Mutating a nanobody against an Arthrobacter primase-domain protein

The nanobody covers a surface where a largely hydrophobic helix face meets exposed backbone, with charged side chains around the edges. This surface belongs to a DNA primase/nucleoside triphosphatase C-terminal domain-containing protein from an unclassified Arthrobacter. All structures here, and all judgments that a mutation strengthens, weakens or preserves binding, are computed rather than measured.

Target sequence: MSAPNHRQFLSECLERVPAKQPGLSDDELYGLYLSWCLLNARKPGPIASLWAAVRQEGYLQQHRGGRTEWPDLCMTGPAAVDYILASRPSLL

Starting nanobody: QLQLVESGGGLVQAGGSMRLSCAASGSISNRVTGWHRQAPGKQRELVAAITGDRSAYDDSVKGRFTISRDNTKNTVYLQMNSLKVEDTAVYYCARFYGVRAEDDYWGQGTQVTVSS

Computed backbone of the complex, before any changes:
């Protein structure tokens, strides 16, 4: 349940890229995970299980001000499009 | 390194059509690519985004603009129909890495001017 869902999420919604600043934040990863769950009609698993799955992948990890960032990740896929549009409303 | 090169901008009369292209130096497959625009004196606004089979649009352009892609050419297109003077802006292609604007990689922009 948790491991297969998390692997599918990671494979569908994240891609490795050359490291950049700022890196993706934990908040962005969690929001993306929730978007993926909604799109696929799945209940989110425990947040600790998500972080365990993310740590297993060996992504580049940085800590800044007590927050974890992921410089070599970018969002991909339909859940990312939905999340990006929901997060960037028009200012006009 | 990723490069995004916009083309297709220019001058067009209101009611007309124009197609913008964004050529990427790498694969665009499931990556989130899209368009922002910035009109004089205004902030940049999201216009459209595409990944895979999924596309999404700002309400101000729905029904008039269509985003599409050609993976064999690593190119994303913005077809703009029924253009209005208020569509006048610099149009930027972007690769969206996350939800924050500072996460994005931006092209140089191409001017679109719609005359009445």
């Amino acid at each position: 349940m948790s491991a297969p869902n998390h692997r599918q999420f990671l494979s569908e919604c994240l891609e490795r890229v050359p490291a950049k600043q700022p890196g993706l934040s934990d908040d962005e990863l969690y929001g993306l995970y929730l978007s993926w769950c909604l799109l696929n009609a799945r209940k989110p698993g425990p947040i600790a299980s998500l972080w365990a799955a993310v740590r297993q992948e060996g992504y580049l990890q940085q800590h800044r001000g007590g927050r974890t960032e992921w410089p070599d990740l970018c969002m991909t896929g339909p859940a990312a499009v939905d999340y990006i549009l929901a997060s960037r409303p028009s200012l006009l | 390194q990723l490069q995004l090169v916009e083309s297709g901008g220019g001058l067009v009369q209101a009611g007309g059509s124009m197609r913008l292209s964004c050529a990427a130096s790498g694969s665009i497959s499931n990556r989130v690519t899209g368009w922002h625009r910035q009109a004089p004196g205004k902030q940049r606004e999201l216009v459209a985004a595409i990944t895979g089979d999924r596309s999404a649009y700002d309400d101000s352009v729905k029904g008039r603009f269509t985003i599409s892609r050609d993976n064999t050419k690593n190119t994303v297109y913005l077809q703009m129909n029924s253009l209005k003077v208020e569509d006048t802006a610099v149009y930027y292609c972007a690769r969206f890495y996350g939800v924050r604007a500072e996460d994005d990689y931006w092209g140089q922009g191409t001017q679109v001017t719609v005359s009445s």

Numbering is sequential along each chain, not by an antibody scheme. The binder's CDR1 and CDR2 loops cover target T76, G77 and the helix face bearing P78, V81, I84 and L85. CDR3 pairs with the backbone of target M75 and reaches the charged E15, E28 and R88. Mutations are always in the binder, and the starting nanobody is the first running best.

Design 1. R31->E reverses the charge of a CDR1 arginine that forms a salt bridge with target E15. Predicted binding is about the same, and the running best stands. The new glutamate sits near E15 despite their like charges, which suggests that the bridge contributes little.

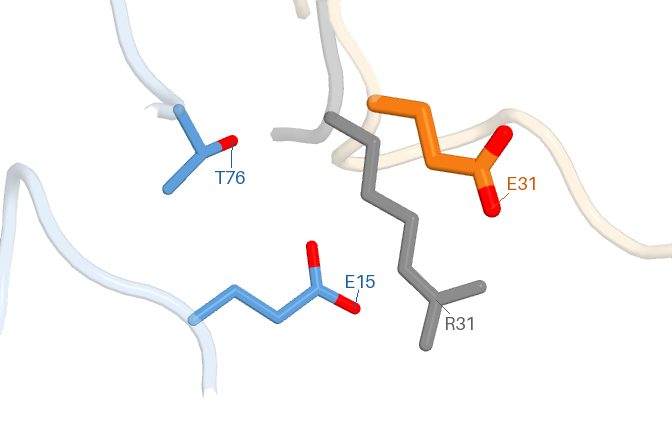
R31->E beside target E15 and T76, with the old side chain gray, the new one orange and target residues blue. Dashes in these pictures mark polar contacts in a single prediction; the description keeps to bonds found in a majority of the models.

Design 2. N30->L/V99->T/R100->M alters CDR1 and CDR3. Binder N30 shares a backbone hydrogen bond with target G77, V99 nestles among target E28, M75, Y83, I84 and S87, and R100 pairs with E28's charge. This is expected to be a far weaker binder and is dropped. It cannot be placed reliably on the target, and no single mutation can be blamed.

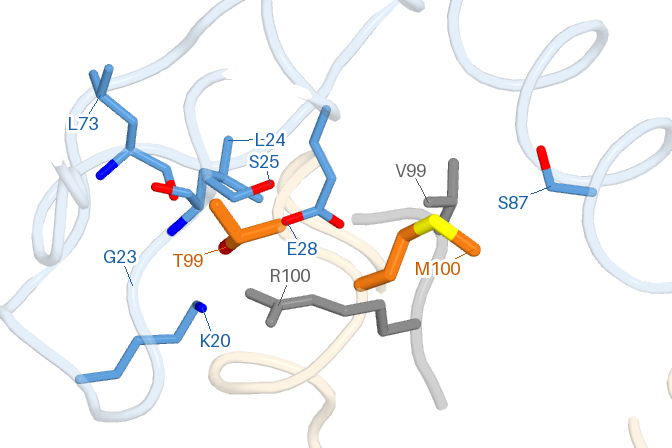
V99->T/R100->M laid onto the earlier design's pose, near target G23, E28 and S87.

Design 3. V32->M lengthens a CDR1 side chain resting against target T76, V81 and I84. Predicted binding is weaker, so valine stays. The new contacts are uncertain, but methionine may be too long for a space that suits a compact, branched residue.

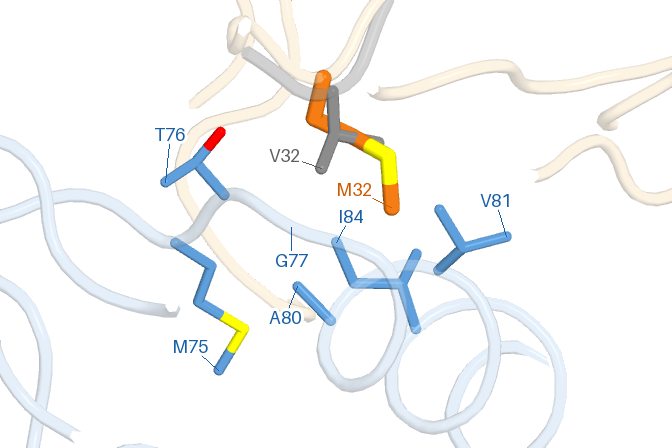
V32->M among target T76, A80, V81 and I84.

Design 4. G98->L adds a side chain to a CDR3 glycine whose backbone hydrogen-bonds to target R88. Binding is predicted to be much weaker, and glycine remains. No dependable complex emerges. Leucine may crowd the interface or prevent a backbone bend that glycine allows.

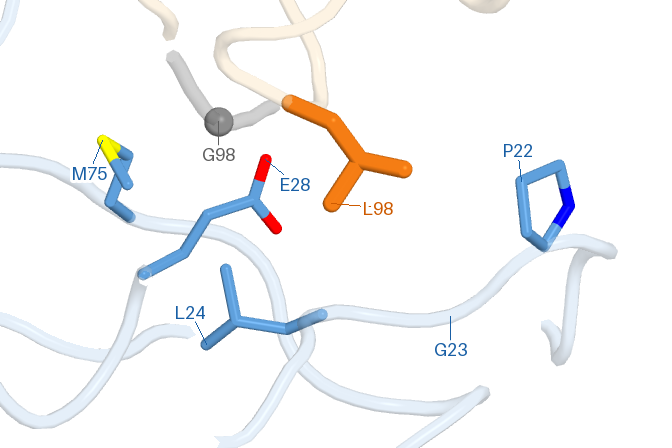
G98->L near target P22, L24, E28 and M75.

Design 5. Y97->I replaces a CDR3 tyrosine that touches target V17, K20 and C74 and pairs with the backbone of M75. With predicted binding essentially unchanged, the mutation is not kept. Isoleucine preserves the C74 contact and the backbone bond, so the aromatic ring appears dispensable.

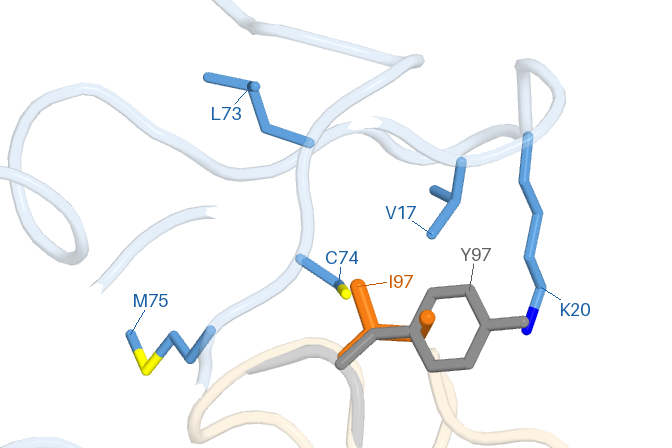
Y97->I beside target V17, K20, C74 and M75.

Design 6. V99->W puts a large ring system where CDR3's valine meets target M75, Y83, I84 and S87, its backbone bonded to E28 and R88. A far weaker binder is expected, and valine is retained. The binder's placement becomes uncertain, plausibly because tryptophan cannot fit without displacing the loop.

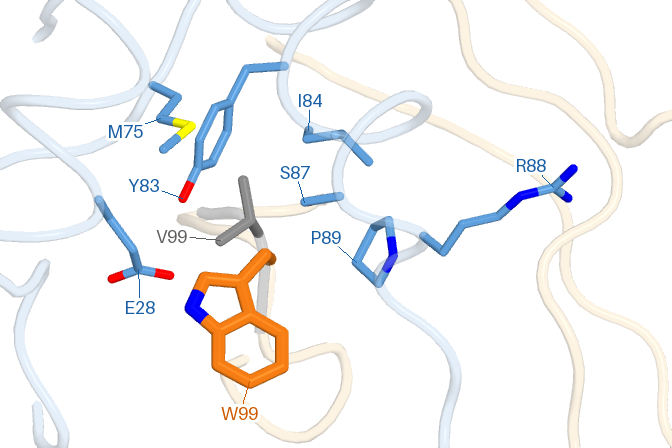
V99->W among target E28, M75, Y83, I84 and R88.

Design 7. G98->V tries a shorter, branched side chain at the glycine bonded to target R88. Predicted binding is far weaker, leaving the running best in place. As with leucine, no trustworthy bound arrangement results. Together, the two suggest a need for glycine's small size or backbone freedom.

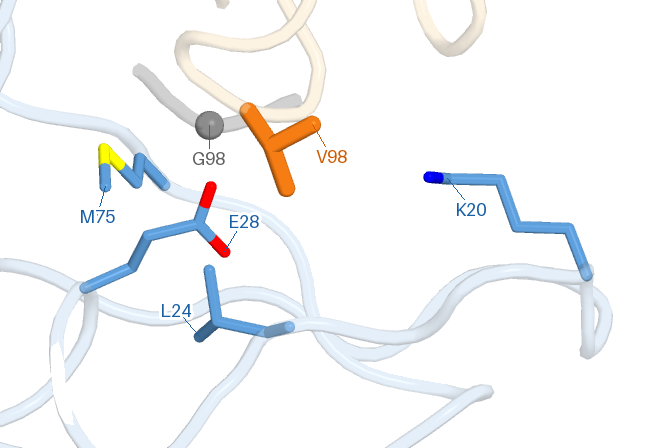
G98->V near target K20, L24, E28 and M75.

Design 8. Y97->L exchanges the tyrosine against target V17, K20 and C74 for leucine. Predicted binding is stronger, and this becomes the running best. Leucine keeps K20, C74 and the M75 backbone bond, while binder V32 gains target A80 and binder V99 loses some packing. Branching farther from the backbone than isoleucine may help leucine fit, though the contacts do not clearly explain its advantage over tyrosine.

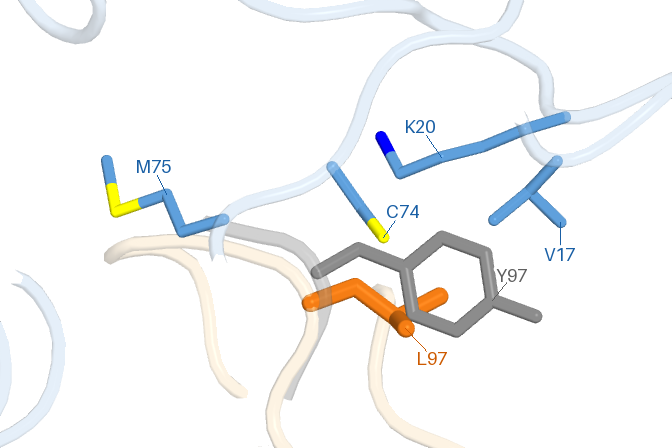
Y97->L beside target V17, K20, C74 and M75.

Design 9. R54->Y changes a CDR2 arginine that lies against target P78 and V81 and forms a salt bridge with D82. The design is expected to be a stronger binder and takes over as the running best. Tyrosine rests on all three residues and hydrogen-bonds to D82. Its ring probably suits the hydrophobic helix face while still offering the aspartate a polar partner.

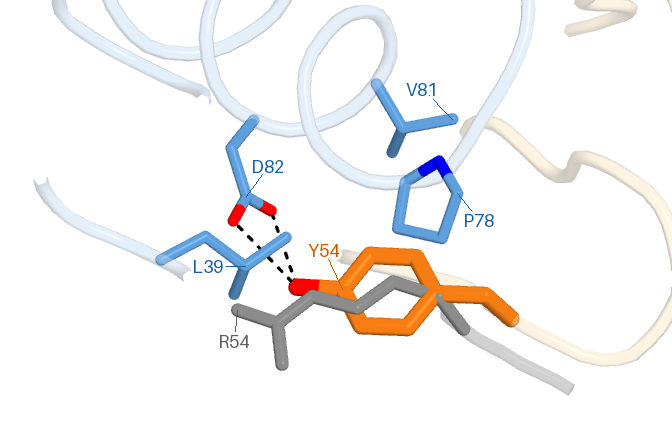
R54->Y with target L39, P78, V81 and D82.

Design 10. V99->T introduces a hydroxyl where valine contacts target E28, M75, Y83, I84 and S87. Predicted binding holds level, so valine stays. Threonine adds a hydrogen bond to E28 but loses I84. Its valine-like shape likely explains why it is tolerated where tryptophan is not.

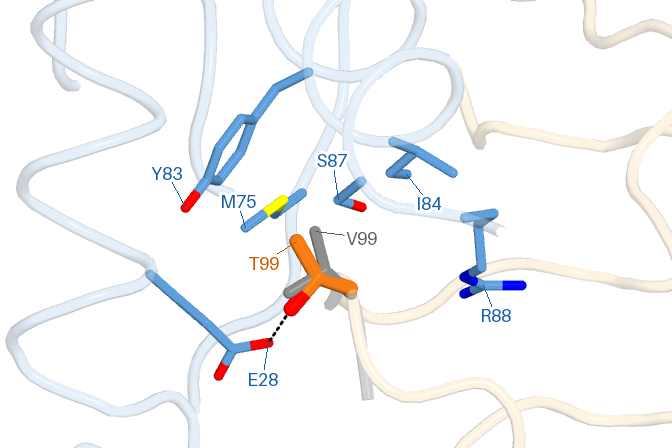
V99->T among target E28, M75, Y83, I84 and S87.

Design 11. A56->Y enlarges a CDR2 alanine that only grazes target V81, D82 and L85. The prediction is for much weaker binding, and the mutation is discarded. Tyrosine presses against V81 and L85, while binder T51 loses target P78 and binder R31 loses target E15. The rigid ring may nudge neighbouring loops, although these shifts hardly explain so large a drop.

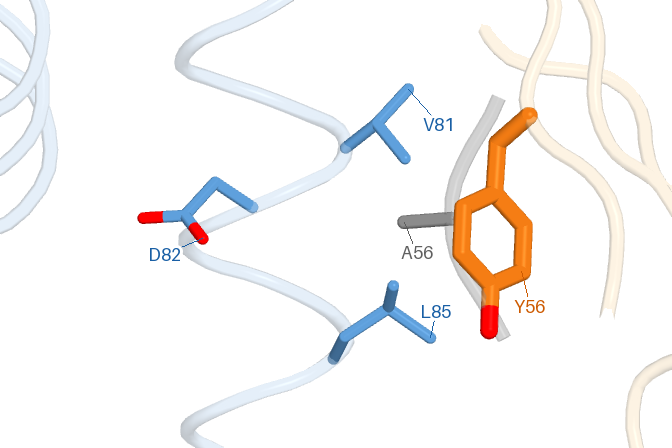
A56->Y facing target V81, D82 and L85.

Design 12. R31->L/T51->N/R100->N touches every CDR. Binder R31 contacts target E15 and C74, T51 contacts target G77, P78 and V81, and R100 forms salt bridges with target E28 and E69. Predicted binding is similar, and none is carried forward. L31 keeps only C74, N51 hydrogen-bonds to target T76 and G77, and N100 makes little contact. The lost bridges may matter little, or the new bonds may compensate.

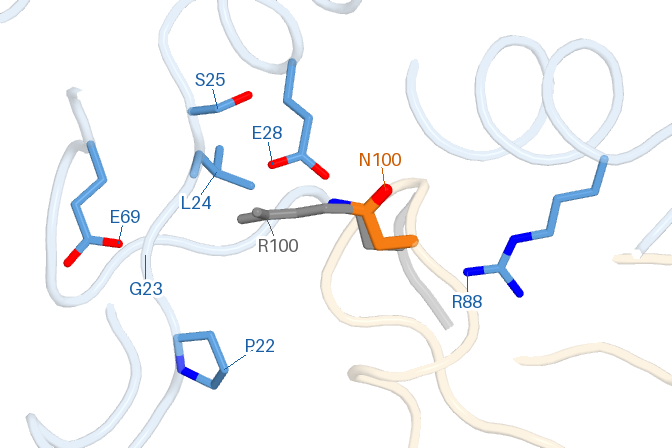
R100->N, one of this design's mutations, near target P22, E28, E69 and R88.

Design 13. T51->S removes a methyl group from the CDR2 threonine that hydrogen-bonds to target G77's backbone and touches P78 and V81. Stronger binding is predicted, making this the running best. Serine keeps the bond but gives up P78 and V81. The contacts alone do not explain the gain; perhaps the smaller residue settles more easily against G77.

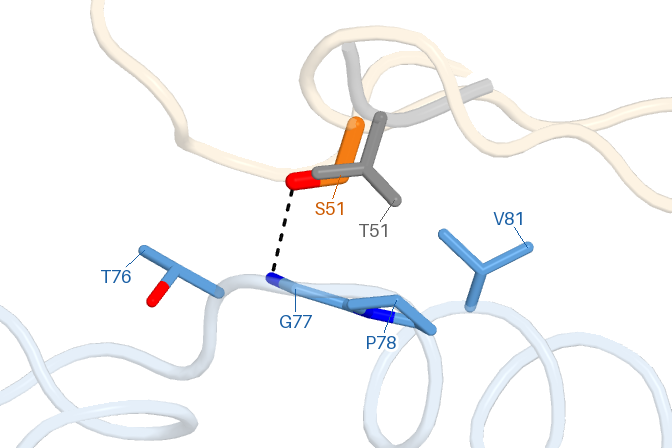
T51->S beside target T76, G77, P78 and V81.

Design 14. R100->N, now alone, shortens the CDR3 arginine that reaches target P22 and G23 and pairs with E28 and E69. Predicted binding hardly moves, and arginine is retained. Asparagine merely brushes target E28 and R88. The salt bridges apparently add little, as is common when water competes for charged groups.

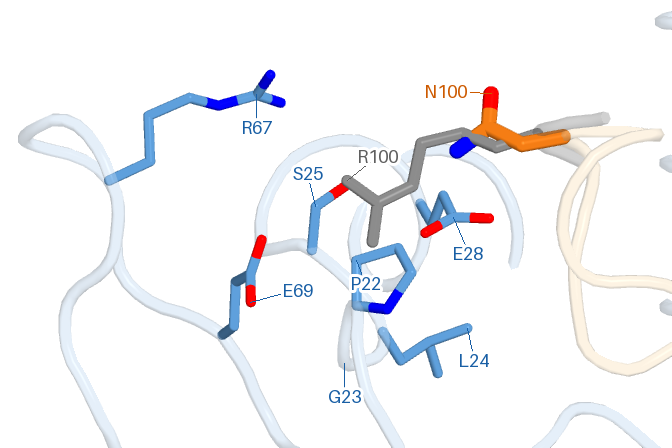
R100->N near target P22, G23, E28 and E69.

Design 15. D103->R reverses the charge of a CDR3 aspartate in marginal contact with target K20. This is expected to be a comparable binder, so the running best is unchanged. Yet R103 hydrogen-bonds to the target backbone at P22, P71 and L73, bonds to K20 through its own backbone, and lies along P22 to L24. The cost of immobilizing a long side chain may offset these contacts.

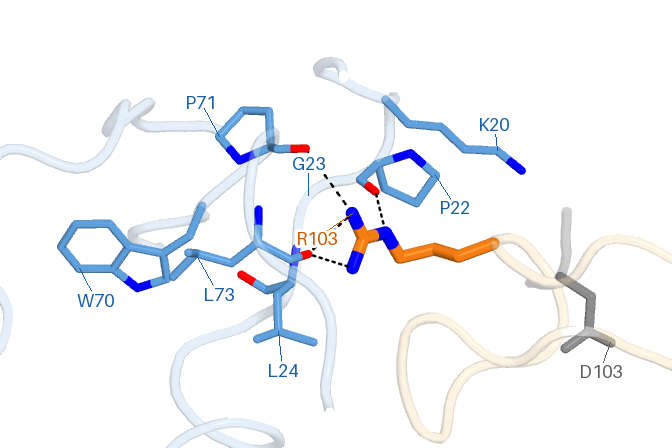
D103->R near target K20, P22, P71 and L73, with the old binder laid onto the new pose.

Design 16. T33->I/A56->R/D103->R changes a CDR1 threonine with no consistent target contact, the alanine skimming target V81, D82 and L85, and the aspartate near target K20. Predicted binding is stronger, and all three mutations enter the running best. I33 still has no steady partner, and R103 again engages the target backbone. R56 lies across V81 and L85 and forms a salt bridge with D82, perhaps bending to fit where tyrosine cannot. Since D103->R alone changes little, the gain probably needs at least one of the other mutations, but their shares cannot be separated.

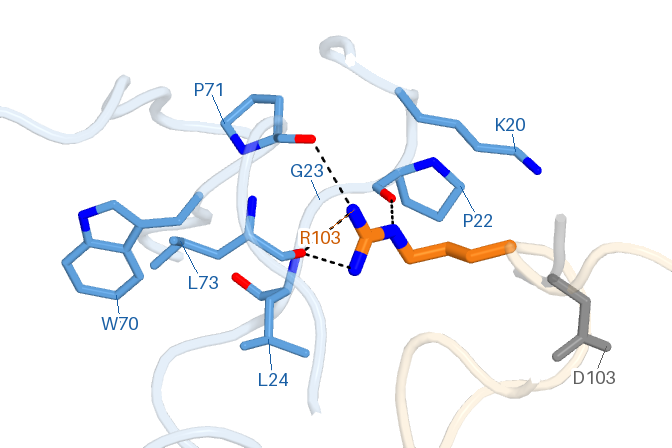
D103->R, one of this design's mutations, near target K20, P22, P71 and L73, with the old binder laid onto the new pose.

Design 16 is the best overall. It carries T33->I/T51->S/R54->Y/A56->R/Y97->L/D103->R, its interface is modelled with confidence, and its predicted binding is far stronger than the starting nanobody's.

Final nanobody: QLQLVESGGGLVQAGGSMRLSCAASGSISNRVIGWHRQAPGKQRELVAAISGDYSRYDDSVKGRFTISRDNTKNTVYLQMNSLKVEDTAVYYCARFLGVRAERDYWGQGTQVTVSS

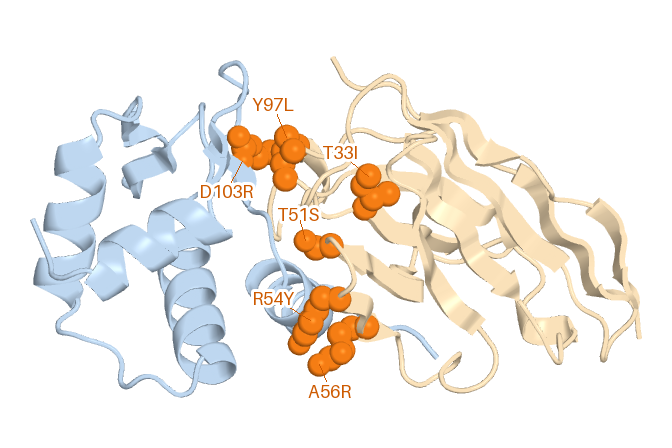
The final complex, with the target pale blue, the binder pale orange and side chains that differ from the start as orange spheres.

For this target, the predictions favor a closely fitting CDR3: leucine at binder position 97 against target C74, glycine at 98, and a small branched residue, valine or threonine, at 99. In CDR1 and CDR2 they favor valine at 32, serine at 51 bonded to target G77, and tyrosine at 54 covering the helix and reaching target D82. Arginine at 56 offers similar chemistry, but is supported only alongside isoleucine at 33 and arginine at 103. The salt bridges from binder positions 31 and 100 appear optional. The predictions argue against larger aliphatic residues at 98, methionine at 32, and bulky aromatic rings at 56 or 99.